# A nanobody against an EthD family reductase

The nanobody covered a surface of the EthD family reductase made of a helical face and two stretches of loop. The helical face offered methionine, isoleucine, proline and arginine side chains, while the loops were more polar, bearing threonines, an asparagine, a lysine and an aspartate.

Target sequence: MIKVTILYPNGEGKTFDMDYYATKHIPMVKRLFGDDMKGATIDKGVAGGAPGAPVPYLAIGTLYFENIAAFQNGMKTYAQEIRADIPKFTNITPVVQISEVVE

Starting nanobody: EVQLVESGGGLVQAGGSLRLSCAASGFTLSGIVVTWYRQAPGKEREWVAAISGSGRTYYADSVKGRFTISRDNSKNTVYLQMNSLKPEDTAVYYCNVKLFPEWFEGTDYWGQGTQVTVSS

All structures and binding effects described here were computed, and none was measured. Residues were numbered sequentially along each chain, without an antibody numbering scheme. In each round, a script mutated the template, meaning the best design so far, and the variant was compared with it.

## The helical face and its borders

Round 1 made Phe100Val in CDR3. Swapped into the template, the change was predicted to impair binding severely. The binder's Phe100 had rested against the target's Arg83, Ile86, Pro87, Thr93 and Pro94, with a backbone hydrogen bond to Arg83. The variant could not be placed reliably on the target. Valine is hydrophobic but short, and it probably could not span the patch that the ring had covered.

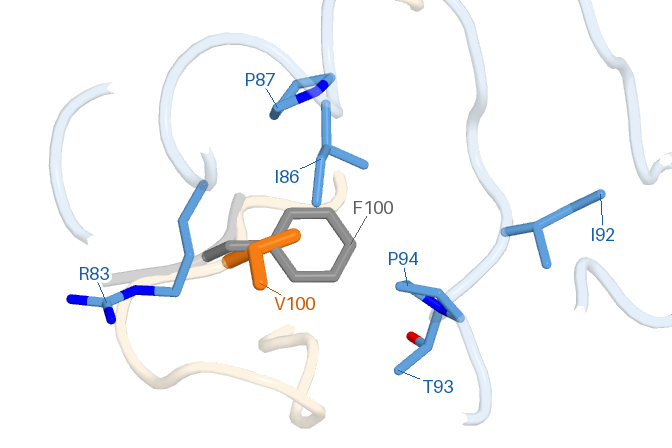
Phe100Val is shown near the target's Arg83, Ile86, Pro87 and Pro94, with the old side chain gray, the new one orange and target residues blue. The close-ups each come from a single predicted structure, whose polar contacts are dashed; the discussion ignores those that don't recur across predictions.

Round 2 combined Thr35His, Lys98Leu and Gly106His, and the modeling suggested much looser binding. In the template, Thr35 had hydrogen-bonded to the target's Asn91, Lys98 had lain against Asn91 and Ile92, and Gly106 had grazed Thr93. No dependable complex emerged. Leucine removed a positive charge near the target's Lys14, but any relief was apparently outweighed, and no single mutation could be blamed.

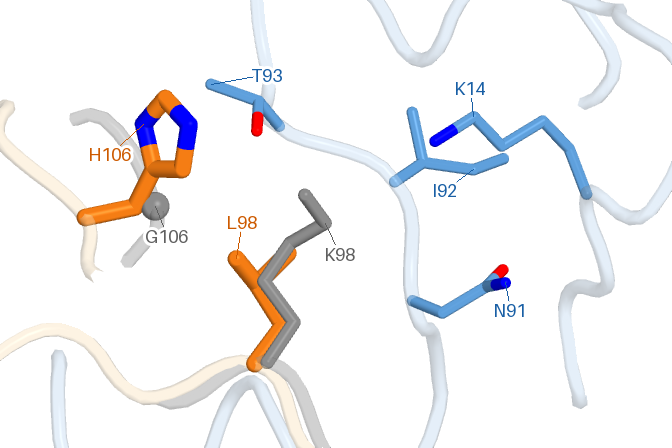
Lys98Leu and Gly106His are shown with the target's Lys14, Asn91, Ile92 and Thr93.

With Gly53Ser, Phe100Val and Glu105Asp in round 3, the binder appeared, in the prediction, to bind far less tightly. Its position on the target again became uncertain. Gly53 and Glu105 had only brushed the target's Lys88 and Thr93, respectively. Since Phe100Val had been so damaging alone, losing the ring was explanation enough.

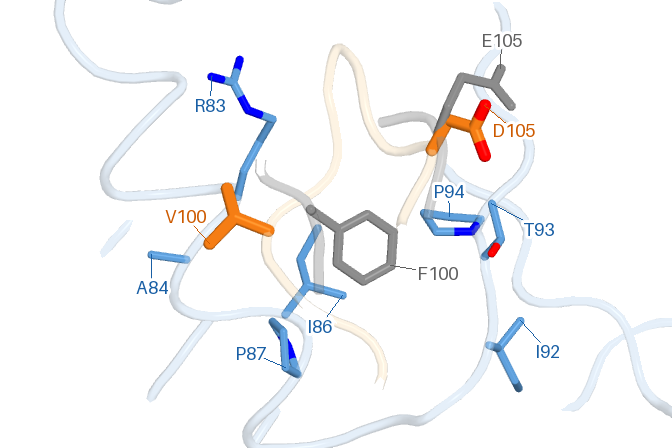
Phe100Val and Glu105Asp are shown with the target's Arg83, Ile86, Pro87 and Thr93.

Round 4 introduced Lys98Pro, Phe100Tyr and Gly106Phe. The variant's predicted grip was much looser than before, and no trustworthy arrangement was found. Proline might have distorted the base of CDR3, tyrosine added a hydroxyl to a ring in largely nonpolar surroundings, and phenylalanine put bulk beside the target's Thr93. These possibilities could not be separated.

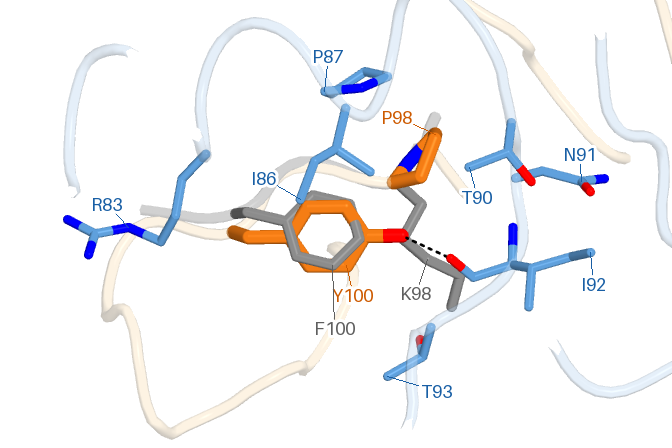
Phe100Tyr and Lys98Pro are shown with the target's Arg83, Ile86, Pro87 and Asn91.

Adding Ile32Glu, Gly53Met and Pro101Val in round 5 was expected to make binding far weaker. The binder's Ile32 had leaned on the target's Pro87, Gly53 had sat at the edge of Lys88, and the backbone of Pro101 had hydrogen-bonded to Arg83. The variant had no well-defined binding position. Placing a charge against proline's nonpolar ring was a plausible cost, though it was never tested alone.

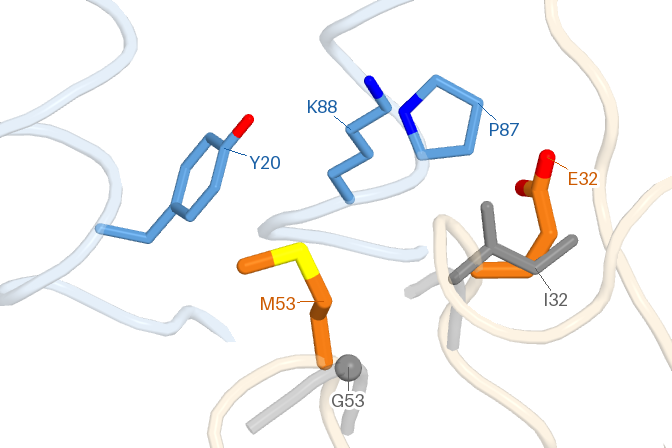
Ile32Glu and Gly53Met are shown with the target's Tyr20, Pro87 and Lys88.

## The CDR1 rim and the target's Thr15 loop

Once Gly31Ala was made in round 6, the predicted interaction was essentially preserved. Alanine, like glycine, only skimmed the target's Pro87 and Lys88, so its methyl group seemed to find little to cover at this rim. The template kept glycine.

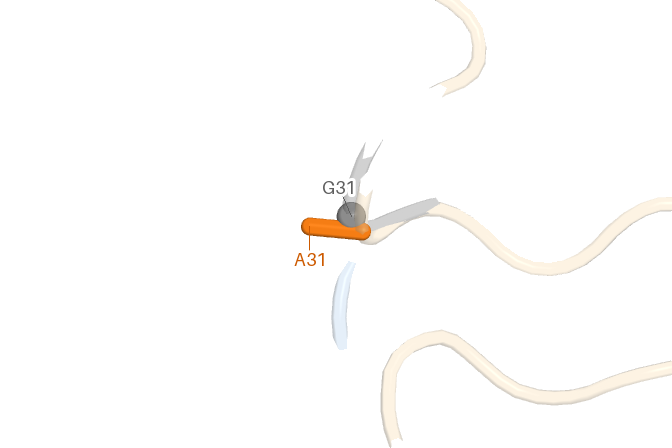
Gly31Ala is shown with no target residue close enough to be drawn.

Round 7 swapped Ala50Pro into CDR2, a change predicted to boost binding. Alanine had scarcely reached the target's Thr15, whereas proline settled against it. The binder's Val33 also gained contact with Thr15, Trp47 met the target's Glu12, and Tyr58 formed a hydrogen bond to the backbone of Gly13. The compact ring probably filled a small gap and helped its neighbors seat against the loop. This variant became the template.

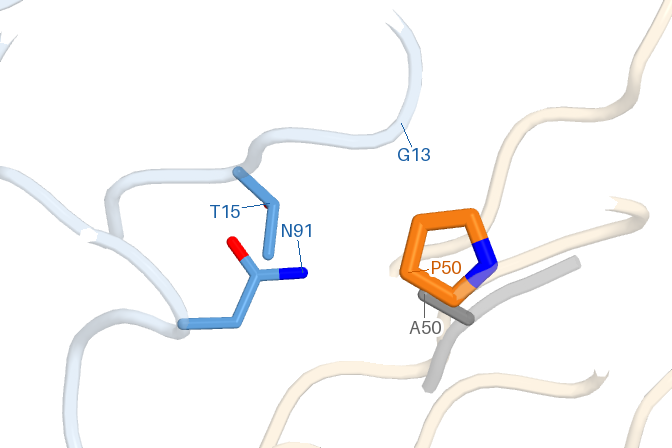
Ala50Pro is shown with the target's Gly13, Thr15 and Asn91.

## CDR3 against the target's Met75 and Arg83

Round 8 brought Trp103Ser, Phe104Trp and Glu105Asp, and the modeled complex suggested that together they tightened binding. At binder position 104, phenylalanine had touched the target's Met75, Ile82, Ile86 and Val96. Tryptophan gave up Val96 but reached Ala79 and Arg83, its broad ring suiting the mostly nonpolar surface. Ser103 lost the backbone hydrogen bond that Trp103 had made to Arg83. Meanwhile, the backbone of Asp105 and the binder's Lys98 each gained a hydrogen bond to the target's Thr93. The benefit could have come from packing, hydrogen bonding or both, and all three mutations were carried forward.

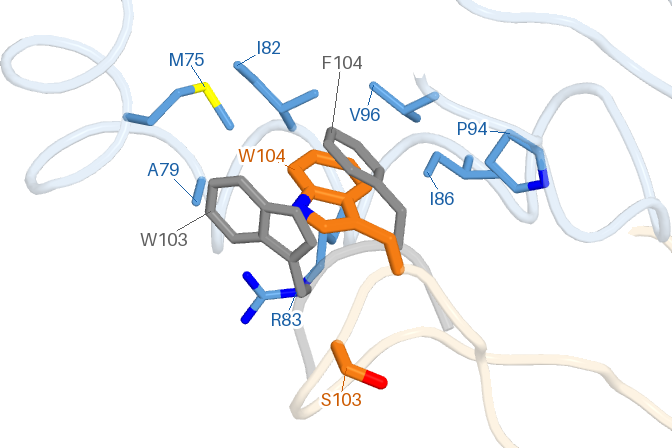
Phe104Trp and Trp103Ser are shown with the target's Met75, Ala79, Ile82, Arg83 and Ile86.

With Ile32Trp, Phe100Asp and Ser103Tyr in round 9, the binder was predicted to hold the target far less tightly. The variant could not be positioned with confidence. Aspartate replaced the ring beside the target's Ile86, Pro87 and Pro94 with a small charged group that would be costly to bury. That was a likely cause, although added bulk at binder positions 32 and 103 could also have contributed.

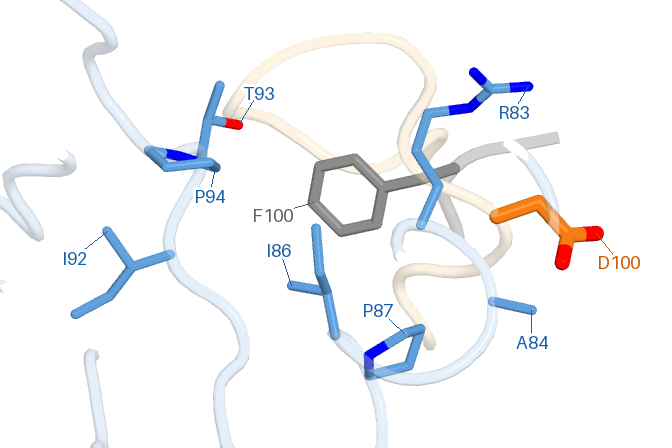
Phe100Asp is shown near the target's Arg83, Ile86, Pro87 and Pro94, with the variant laid onto the earlier design's pose.

## Around the target's Asp17 and Asn91

Round 10 paired Ser52Asp with Gly53Lys, and the variant's computed grip was tighter than before. Neither of the old residues had kept a steady contact in the template. Lys53 now lay against the target's Tyr20 and Lys88, presumably through its long hydrocarbon stem. Asp52 sat near the target's Asp17, a pairing of like charges that did not itself explain a gain. The new packing was the more evident benefit, but neither mutation was tried alone, and both entered the template.

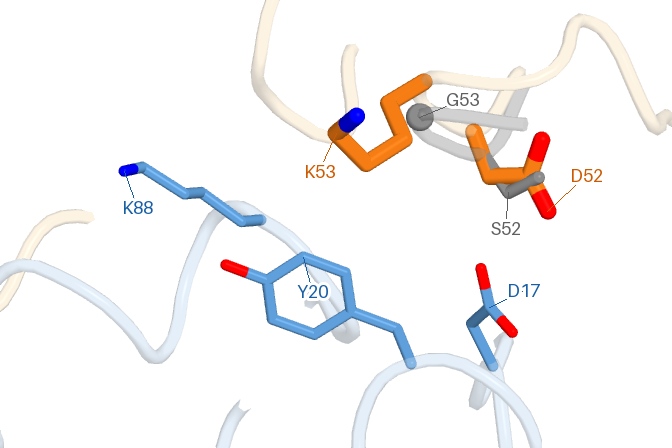
Gly53Lys and Ser52Asp are shown with the target's Asp17, Tyr20 and Lys88.

Adding Thr35Tyr and Phe100Tyr in round 11 was expected to weaken binding greatly. No reliable complex was obtained. The mutations altered both the binder's hydrogen-bond partner for the target's Asn91 and its ring on the helical face, so either site could have been responsible.

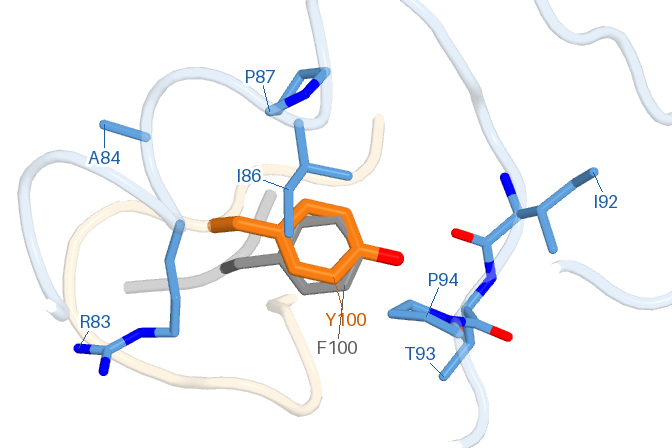
Phe100Tyr is shown near the target's Arg83, Ile86, Pro87 and Pro94, with the variant laid onto the earlier design's pose.

Once Thr35Tyr was made by itself in round 12, the predicted interaction was badly undermined. Tyrosine kept a hydrogen bond to the target's Asn91, added one to Thr15 and pressed against both. However, the binder's Val33 lost Thr15, and Tyr58 shifted onto Thr15, surrendering its packing and hydrogen bond at the target's Gly13. The large ring apparently disturbed a close fit, at a cost its own contacts did not repay. This mutation could also have accounted for round 11, leaving the effect of Phe100Tyr unresolved.

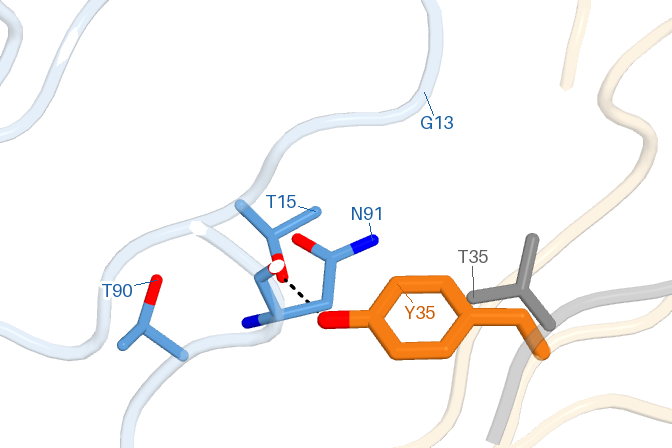
Thr35Tyr is shown with the target's Gly13, Thr15, Thr90 and Asn91.

Round 13 swapped in Asp52Tyr, which was predicted to impair binding sharply. Tyrosine removed the like-charge pairing, covered the target's Thr15, Phe16 and Asp17, and hydrogen-bonded to the backbone of Phe16. The binder's Lys98 also gained contact with Ile92. Yet Val33 lost the target's Thr15, while Thr35 and Tyr58 lost their hydrogen bonds to Asn91 and Gly13. As in round 12, a bulky residue at this loop seemed to displace better contacts than it supplied.

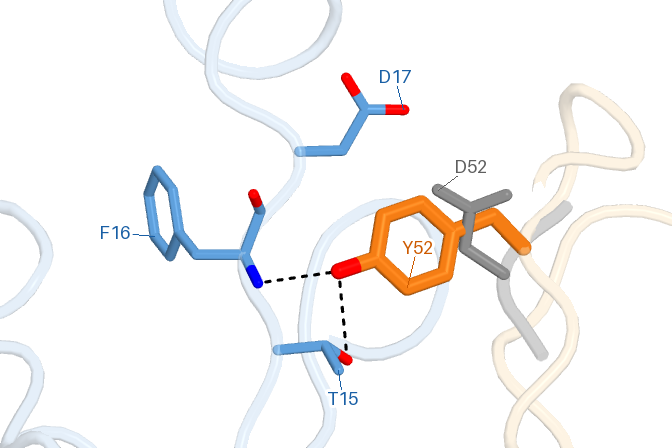
Asp52Tyr is shown with the target's Thr15, Phe16 and Asp17.

## CDR3 between the target's Arg83 and Thr93

For Phe100Trp in round 14, the modeled complex suggested little change in binding. Tryptophan retained the backbone hydrogen bond to the target's Arg83 and the packing on Arg83, Ile86, Pro87 and Pro94, while trading Thr93 for Asn91 and Ile92. The binder's Trp104 touched Ala79, but Lys98 no longer packed against Asn91 and Thr93. The patch seemed to accept a larger aromatic ring without rewarding it, and Phe100 stayed.

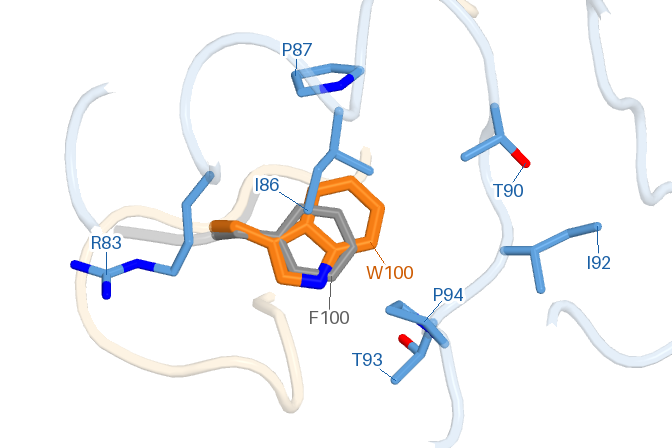
Phe100Trp is shown with the target's Arg83, Ile86, Pro87, Ile92 and Pro94.

With Lys98Arg in round 15, the binder appeared, by prediction, to bind about as tightly. Arginine kept the hydrogen bond to the target's Thr93 and the positive charge near Lys14. Its packing on Asn91 and Thr93 lapsed, as did the contact between the binder's Lys53 and the target's Lys88. Either long, basic side chain seemed adequate, and the template retained lysine.

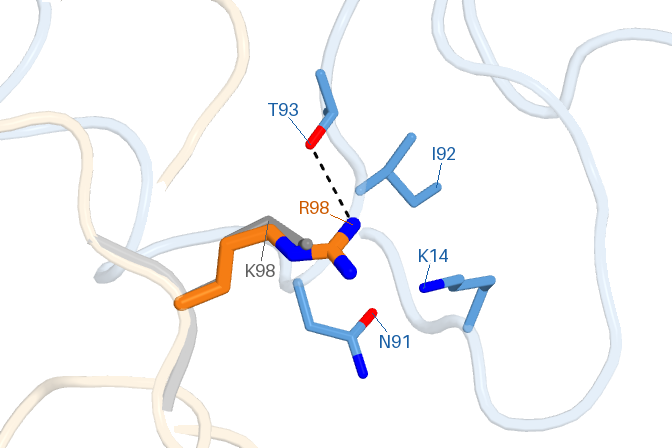
Lys98Arg is shown with the target's Lys14, Asn91, Ile92 and Thr93.

Round 16 combined Lys98His, Phe100Trp and Glu102His, and the variant's predicted grip was far looser than before. His98 still hydrogen-bonded to the target's Thr93 but no longer packed on it or Asn91. Trp100 covered the usual patch, and His102, like glutamate, only grazed Arg83. Elsewhere, the binder's Trp104 gained Ala79 and Lys53 lost Lys88. Similar shifts had been harmless in rounds 14 and 15, so the contacts did not explain the loss. Because Trp100 had been tolerated alone, suspicion fell on the histidines or the combination.

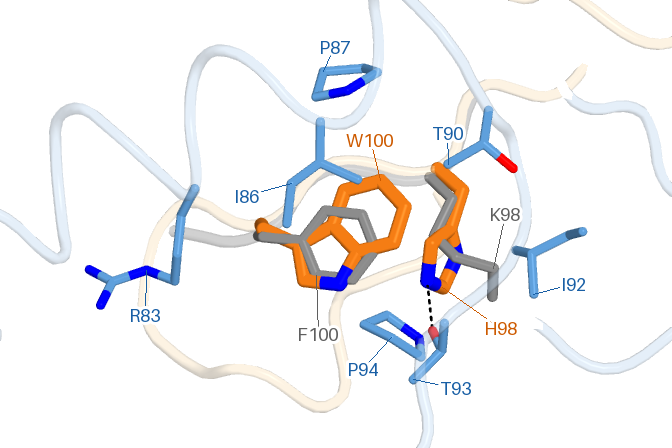
Phe100Trp and Lys98His are shown with the target's Arg83, Ile86, Pro87, Ile92 and Thr93.

Adding Ser54Asp, Pro101Val and Trp104Phe in round 17 was expected to make binding little different. Val101 preserved the backbone hydrogen bond to the target's Arg83, and Phe104 touched Met75, Ile82, Arg83 and Ile86, just as tryptophan had. Asp54 brought another negative charge near the target's Asp17, while the binder's Lys53 left Lys88 for a salt bridge with Asp17. Opposing effects might have canceled, but the result cautioned against crediting tryptophan alone for round 8. The template was unchanged.

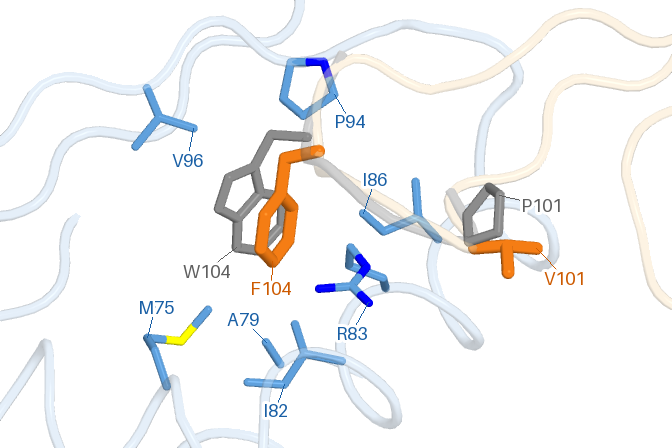
Trp104Phe and Pro101Val are shown with the target's Met75, Ile82, Arg83 and Ile86.

## The interface as a whole

The best design was the round 10 template, carrying Ala50Pro, Ser52Asp, Gly53Lys, Trp103Ser, Phe104Trp and Glu105Asp. Its interface was modeled with confidence, and it was predicted to bind far better than the starting nanobody.

Final nanobody: EVQLVESGGGLVQAGGSLRLSCAASGFTLSGIVVTWYRQAPGKEREWVAPIDKSGRTYYADSVKGRFTISRDNSKNTVYLQMNSLKPEDTAVYYCNVKLFPESWDGTDYWGQGTQVTVSS

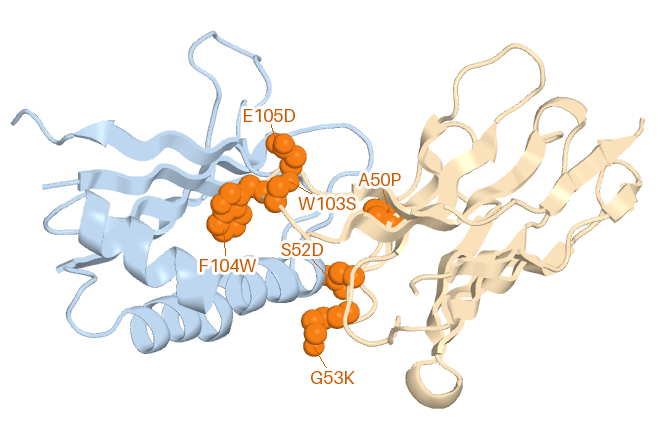
The whole final complex is shown with the target pale blue, the binder pale orange and the side chains that differ from the start as orange spheres.

On the target's helical face, the predictions favored phenylalanine or tryptophan at binder positions 100 and 104, with CDR3 backbone hydrogen bonds to Arg83. The binder's Ile32, Val33 and Leu99 supplied nonpolar or backbone contacts to the target's Pro87.

Along the target's loops, they favored compact residues: Pro50 against Thr15 and Thr35 bonded to Asn91, leaving Tyr58 free to reach the backbone of Gly13. Lysine or arginine served at binder position 98, bonding to the target's Thr93 alongside the backbone of Asp105. At the CDR2 edge, the favored pair was Asp52 and Lys53, with the lysine against the target's Tyr20 and Lys88 and the binder's unchanged Arg56 forming a salt bridge with Asp17.

The predictions argued most clearly against shrinking binder position 100 to valine and against tyrosine at 35 or 52. On this surface, they favored new contacts only when the surrounding fit survived.